# Antibody substitutions against a polymer-forming cytoskeletal protein

The target is a polymer-forming cytoskeletal protein from Oceanidesulfovibrio.

Target sequence: MAVKNDIHAFLGTGTSFEGTLRFQGMVRIDSKFEGTVESEGMLVLGEKAHIKGSVTVGQLVSAGTVDGELVATVSATLQKGSLFLGTLTTPTINMEEGARFEGRVIMNKEKPSDPVRPVSPGEGGDAFSSKEKKSWFKR

Starting antibody, numbered sequentially along each chain: VH: EVKLEESGGGLVQPGGSMKLSCVASGFSIKDKFMNWVRQSPEKGLDWVAEIFKINSNTVTHYAESVKGRFTISRDDSKNSVYLQMNNLRPEDTGIYYCTPFQDYPDYWGQGTLVTVSA VL: DVVMTQTPLSLPVSLGDQASISCRSSQSLLLSDGDNYLHWFLQKPGQSPKLLIYKASNRASGVPERFSGSGSGTDFTLKISRVEAEDLGVYFCSQSITYRYTFGGGTKLEIK

The two are predicted to dock like this:
Amino acid sequence: MAVKNDIHAFLGTGTSFEGTLRFQGMVRIDSKFEGTVESEGMLVLGEKAHIKGSVTVGQLVSAGTVDGELVATVSATLQKGSLFLGTLTTPTINMEEGARFEGRVIMNKEKPSDPVRPVSPGEGGDAFSSKEKKSWFKR
Amino acid sequence: EVKLEESGGGLVQPGGSMKLSCVASGFSIKDKFMNWVRQSPEKGLDWVAEIFKINSNTVTHYAESVKGRFTISRDDSKNSVYLQMNNLRPEDTGIYYCTPFQDYPDYWGQGTLVTVSA
Amino acid sequence: DVVMTQTPLSLPVSLGDQASISCRSSQSLLLSDGDNYLHWFLQKPGQSPKLLIYKASNRASGVPERFSGSGSGTDFTLKISRVEAEDLGVYFCSQSITYRYTFGGGTKLEIK
């Protein structure tokens, strides 16, 4: 572990920010942010945080609302009371009970299973001529 | 051999209830994004509901047209997915397919017909 | 919701012809991972849909090389280089960029 625990920036309640945020280390947001976040570090979202846009970080820890596309290259933790709307791409996700997720999860573990199953005579393949069935499946 | 078998469809009056089942074989639904998709001449293919797990937490999604009326559920020990449909309407009529859609579904069952008519 | 528009609705062909089907989305299907979350399916009469192309250009296993997908963002194309009888049916595009999956209205590929 080499995570620095110093907060490099804090966007407190009652603020609103729009733009691009690039950082190292840790940033905590407790307010509204719309735009792009780019970092290899850690983003911490408080309960009143509302992030809209595109986020790429190393680690996410969220008790707030995310609305958009987020990539967490190391891990994402969705805490109780949080809401995630949109697409989350991460190799590791920890979702606490009471977190809400309305969106897609893309875990970069492995390619989906190969759809090489033969089409059964009564399913999907019945309309094909017998000579053409092999062109749809590995021999 | 991958196989999905939907069942439980039939004729039902508006306002009625029905429960659909889908049994998967040849793969485990445990790590899959399992979905119900329906098809009718009027609306074509129409996504209905999705269920998957993150860790031990179950996540469900519903199309707006069925939210509050339909409930998707799963039983991993039986490798099965279910769709409880309540307060059915004529526009719910269609062939209901079970499919692991987000996993680039190349396997859909043959479907089960639901007809909602007076 | 993401609206998927397919053209043409009907595509009559002779066997051996090239066929081309268009799918347009109301918003970009390109995710920051570099992939387009657009998929193509074929549904034959009386059968369920079967995956042909995933993520715009990747042939599902066992799908003949005469099928190819292309495009990015909002405009996508499925091409069949030499139509065979087994290719006849209804083709659908679909998007999975959001959890509210949507489908195109379909394109019926049929003999002239």

All structures and binding outcomes here are computational predictions, and none has been measured.

## Light S32I/Y101F

Light Ser32, in CDR-L1, hydrogen-bonds to target Glu69 through both side chain and backbone. Light Tyr101, in CDR-L3, rests against target Arg104.

The modelled interface improves, and this mutant becomes the running best. In a shifted pose, light Ile32 keeps the backbone bond and lies across target Ser54, Glu69 and Val71. Light Phe101 has no consistent contact, while light Tyr99 gains a hydrogen bond to target Glu102. Covering more strand surface with a hydrophobic side chain plausibly helps, though either substitution could be responsible.

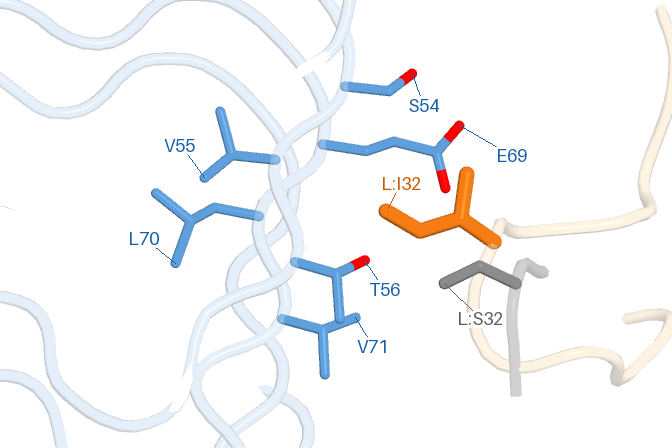
Light S32I near target Ser54, Glu69 and Val71, with the old side chain gray, the new one orange and target residues blue. These views use one predicted model apiece and draw its polar contacts as dashes; the text counts only contacts that most of the models share.

## Light I32D/I97L

Light Ile32 covers that strand patch, and the backbone of light Ile97, in CDR-L3, hydrogen-bonds to target Thr87.

This mutant is far inferior by the score and cannot be placed reliably on the target. Aspartate would remove hydrophobic surface and bring a negative charge beside target Glu69, a likely penalty, but the leucine may also contribute.

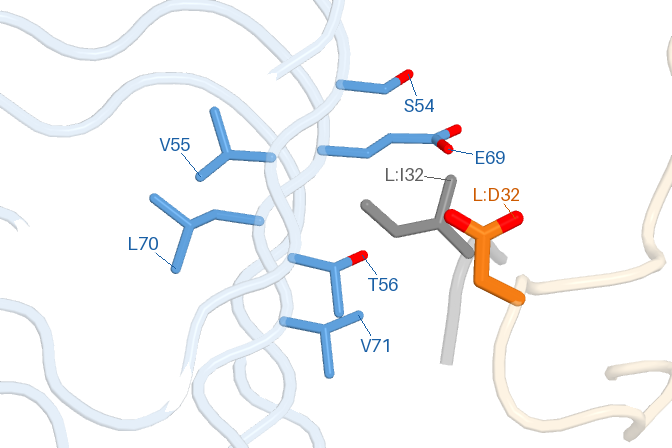
Light I32D with target Ser54, Glu69 and Val71.

## Light I32V

Valine shortens light Ile32, which touches target Ser54, Glu69 and Val71, by one carbon.

The result is expected to be a weaker binder. Light Val32 reaches only target Val71. As the pose shifts, light Leu31 loses target Glu69 and light Ile97 loses its bond to target Thr87. Hydrophobicity alone seems insufficient here: reach matters too.

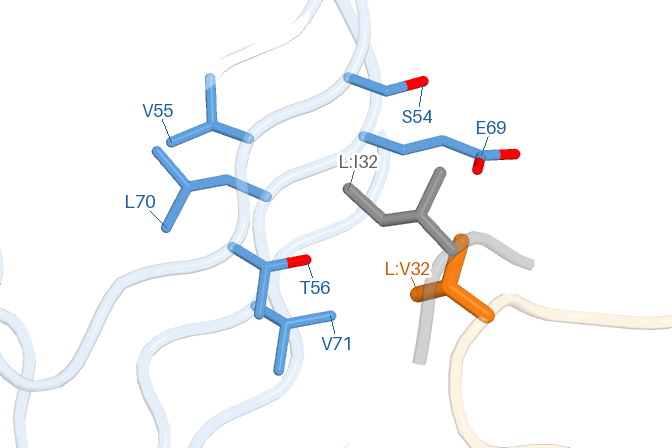
Light I32V with target Ser54, Glu69 and Val71.

## Heavy F52V/light S61H

Heavy Phe52, in CDR-H2, lies against target Phe101. Light Ser61, in CDR-L2, touches target Pro115.

The modelled interface deteriorates. Light His61 still meets the proline, but heavy Val52 has no lasting contact. Losing the pairing of two aromatic rings is the likelier cause, although the substitutions are not separated.

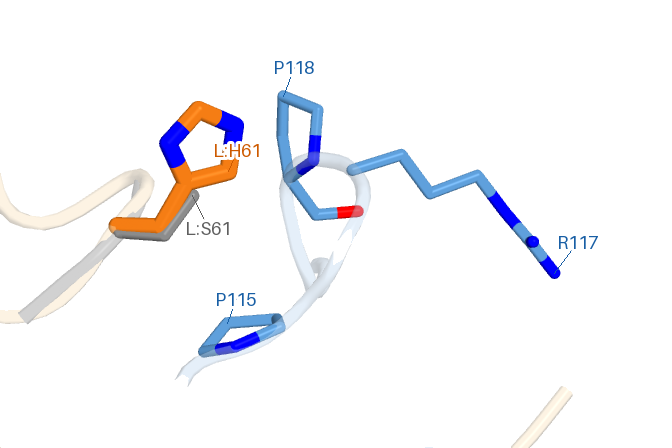
Light S61H near target Pro115, Arg117 and Pro118, with the old binder laid onto the new pose.

## Light L31M

Light Leu31, in CDR-L1, leans on target Glu69.

By the score, the methionine mutant is inferior. It keeps that contact and adds target Thr87, while heavy Tyr107 loses a hydrogen bond to the backbone of target Asp114. The local contacts do not explain the decline, and touching more residues is evidently no guarantee of improvement.

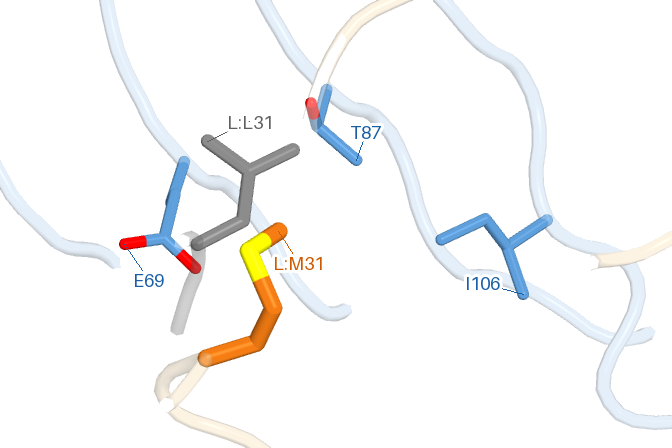
Light L31M with target Glu69, Thr87 and Ile106.

## Heavy I54E/light S61I

Heavy Ile54, in CDR-H2, nestles against target Ile93 and Met95, while light Ser61 touches target Pro115.

This pair is expected to bind far more weakly, and no trustworthy binding arrangement emerges. Burying a charged glutamate against two hydrophobic side chains is probably costly, though the light-chain substitution may share the blame.

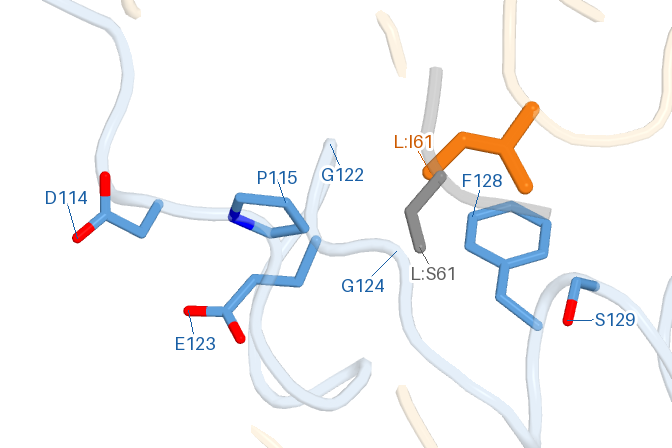
Light S61I near target Asp114, Pro115 and Phe128.

## Light Y99V

Light Tyr99, in CDR-L3, hydrogen-bonds to target Glu102 and lies over both it and target Gly103.

The mutant is far inferior by the score, leaving the antibody's position uncertain. Glycine leaves a strand exposed for a flat ring to cover, and tyrosine adds a hydroxyl suited to the neighbouring glutamate. Valine offers neither, which likely explains the large loss.

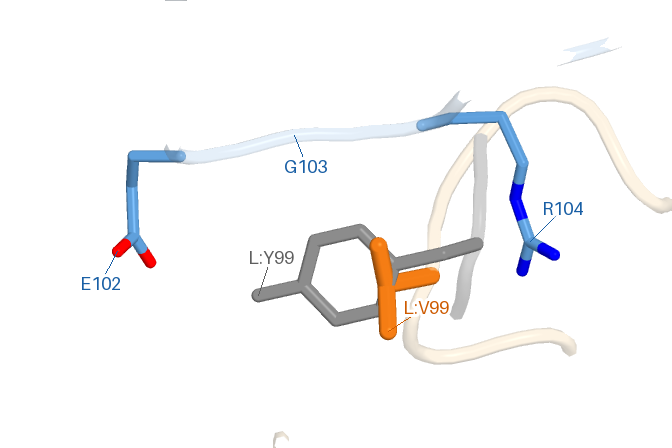
Light Y99V with target Glu102, Gly103 and Arg104.

## Heavy P100M/Y107Q

Both positions are in CDR-H3. Heavy Pro100 has no regular target contact. Heavy Tyr107 hydrogen-bonds to the backbone of target Ser113 and Asp114 and touches target Ser113 and Pro115.

A stronger binder is expected, and both substitutions join the running best. The pose shifts, heavy Met100 stays out of contact, and heavy Gln107 keeps only the bond to target Asp114. These contacts do not account for the gain. Replacing a rigid proline might let the loop settle differently, but neither substitution is tested alone.

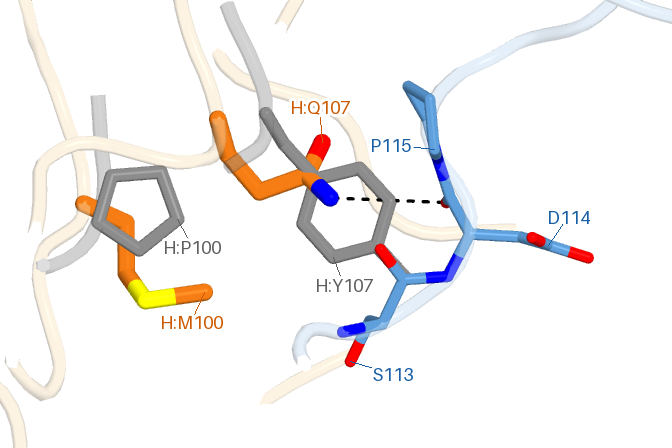
Heavy P100M/Y107Q near target Ser113, Asp114 and Pro115.

## Heavy F52M/light L31I

Heavy Phe52 now contacts target Phe101 and Val105, and light Leu31 touches target Glu69.

The modelled interface deteriorates sharply. Heavy Met52 only grazes target Gly103 and Val105, and light Ile31 only brushes target Glu69 and Thr87. Contacts with target Trp136 also disappear as the pose moves. Both replacements are hydrophobic, so side-chain shape probably matters at one or both sites.

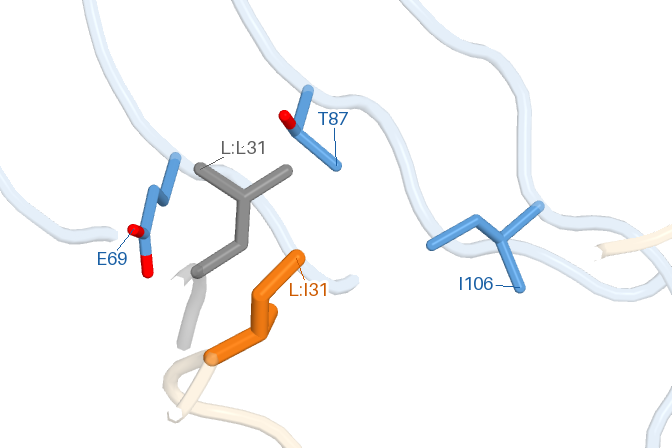
Light L31I with target Glu69, Thr87 and Ile106.

## Heavy N57V

Heavy Asn57, in CDR-H2, touches target Met95 and hydrogen-bonds to its backbone.

Valine is superior by the score and is carried into the running best. It gives up the bond but stays against the methionine. In the adjusted pose, heavy Ile54 adds target Asn94 and heavy Val59 gains target Phe101. A nonpolar side chain seems to suit this hydrophobic patch well enough to outweigh a hydrogen bond.

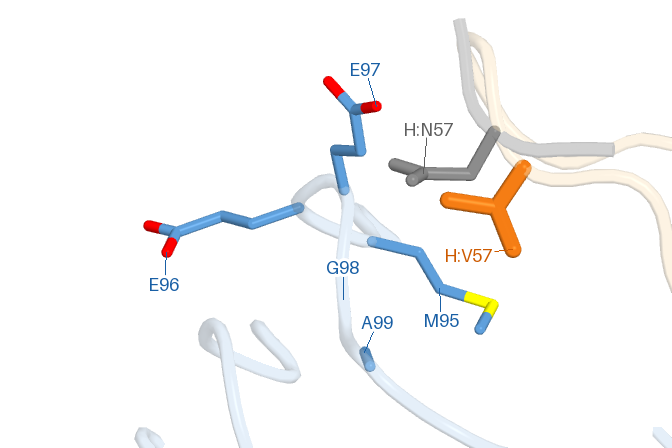
Heavy N57V with target Met95, Glu96 and Glu97.

## Heavy N55G

Nearby, heavy Asn55 also hydrogen-bonds to the backbone of target Met95.

This mutant is expected to bind more weakly. Glycine makes no steady contact, although light Tyr54 picks up target Lys111. Unlike valine at heavy position 57, it offers nothing in place of the lost bond, and it may also loosen the loop.

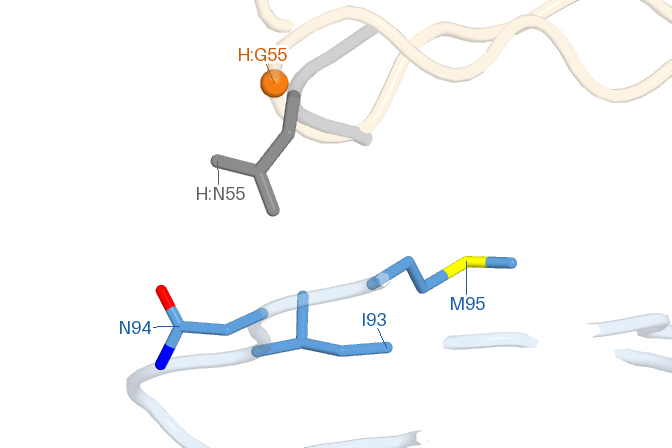
Heavy N55G with target Ile93, Asn94 and Met95.

## Heavy D31S/K32D

Heavy Asp31 and Lys32, in CDR-H1, have no persistent target contacts.

The score is essentially unchanged, so the running best stands. The backbone of heavy Ser31 bonds to target Lys109, and heavy Asp32 makes no contact. Heavy Asp103 gains bonds to the backbone of target Met107 and Asn108, while heavy Val59 loses target Phe101. Gains and losses may cancel.

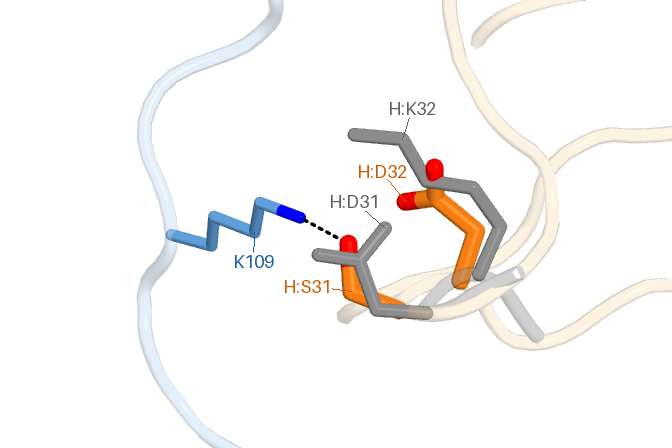
Heavy D31S/K32D near target Lys109.

## Heavy F33L/light S61D

Heavy Phe33, in CDR-H1, sits against target Val105. Light Ser61 now hydrogen-bonds to target Asp114.

A far weaker binder is expected. Heavy Leu33 merely skims target Arg104, and light Asp61 meets target Pro118 instead. Hydrogen bonds from heavy His61 to target Gly103 and from light Ser96 to target Arg104 are lost. The missing ring, repulsion between the two aspartates, or both could be responsible.

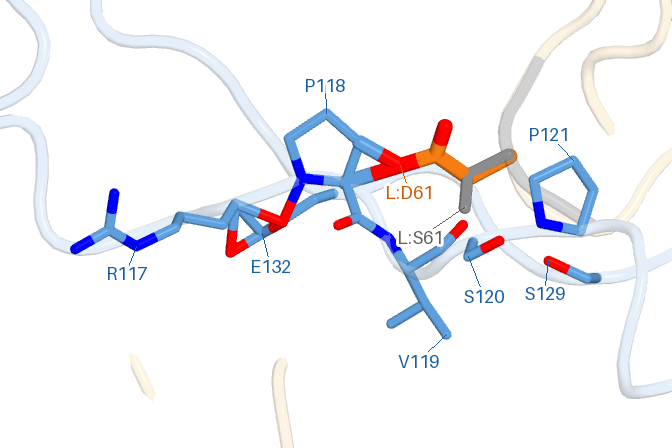
Light S61D near target Arg117, Pro118 and Val119, with the old binder laid onto the new pose.

## Heavy D31S/Y104G

Heavy Asp31 lacks a regular partner. Heavy Tyr104, in CDR-H3, only brushes target Arg104, Glu110, Lys111 and Pro112.

The modelled interface neither improves nor deteriorates appreciably, and the pair is not kept. Neither new residue holds a contact, and heavy Asp103 loses its backbone bond to target Arg104. A ring with such glancing contacts apparently contributes little.

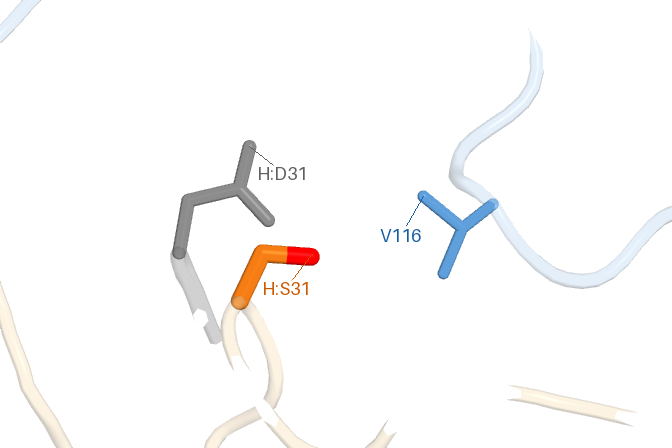
Heavy D31S near target Val116.

## Heavy D31S

Here heavy Asp31, which has no steady contact, is replaced on its own.

The mutant is about level with the running best by the score and is not adopted. The pose shifts, but serine finds no lasting partner either, suggesting that this position is peripheral.

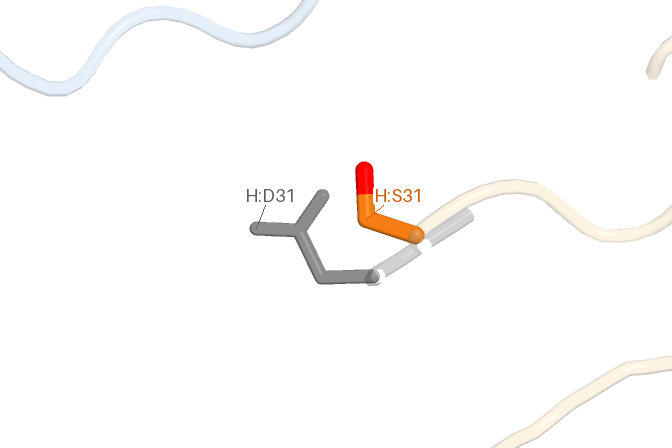
Heavy D31S, with no target residue close enough to be drawn.

## The final design

The overall best combines light S32I/Y101F with heavy N57V/P100M/Y107Q. It is expected to be a much stronger binder than the starting antibody, and its interface is predicted with confidence.

Final sequence: VH: EVKLEESGGGLVQPGGSMKLSCVASGFSIKDKFMNWVRQSPEKGLDWVAEIFKINSVTVTHYAESVKGRFTISRDDSKNSVYLQMNNLRPEDTGIYYCTMFQDYPDQWGQGTLVTVSA VL: DVVMTQTPLSLPVSLGDQASISCRSSQSLLLIDGDNYLHWFLQKPGQSPKLLIYKASNRASGVPERFSGSGSGTDFTLKISRVEAEDLGVYFCSQSITYRFTFGGGTKLEIK

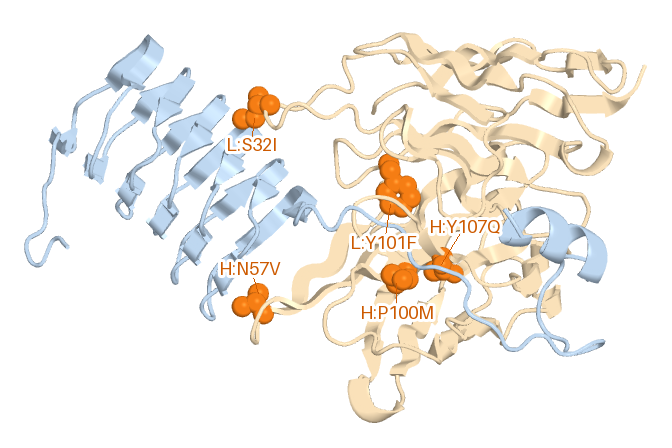
The whole final complex, with the target pale blue, the binder pale orange and side chains that differ from the start as orange spheres.

## What this target wants from a binder

The predictions favor hydrophobic cover for target Ile93, Met95, Phe101 and Val105. Heavy Ile54, Val57 and Val59 supply aliphatic side chains, and heavy Phe33 and Phe52 supply rings, though the rings and Ile54 are replaced only in paired mutants. Heavy Asn55 adds a useful bond to the backbone of target Met95.

Along target Glu102 to Arg104, the models favor keeping the ring and hydroxyl of light Tyr99, with heavy His61 and light Ser96 providing further hydrogen bonds. Near target Ser54, Glu69 and Val71, they prefer isoleucine to valine at light position 32, and leucine at light position 31. Heavy positions 31, 32 and 104 appear tolerant of the substitutions tried.

The predictions argue against shrinking well-seated side chains. With less certainty, they also discourage placing acidic residues against the hydrophobic patch or beside target Glu69 and Asp114.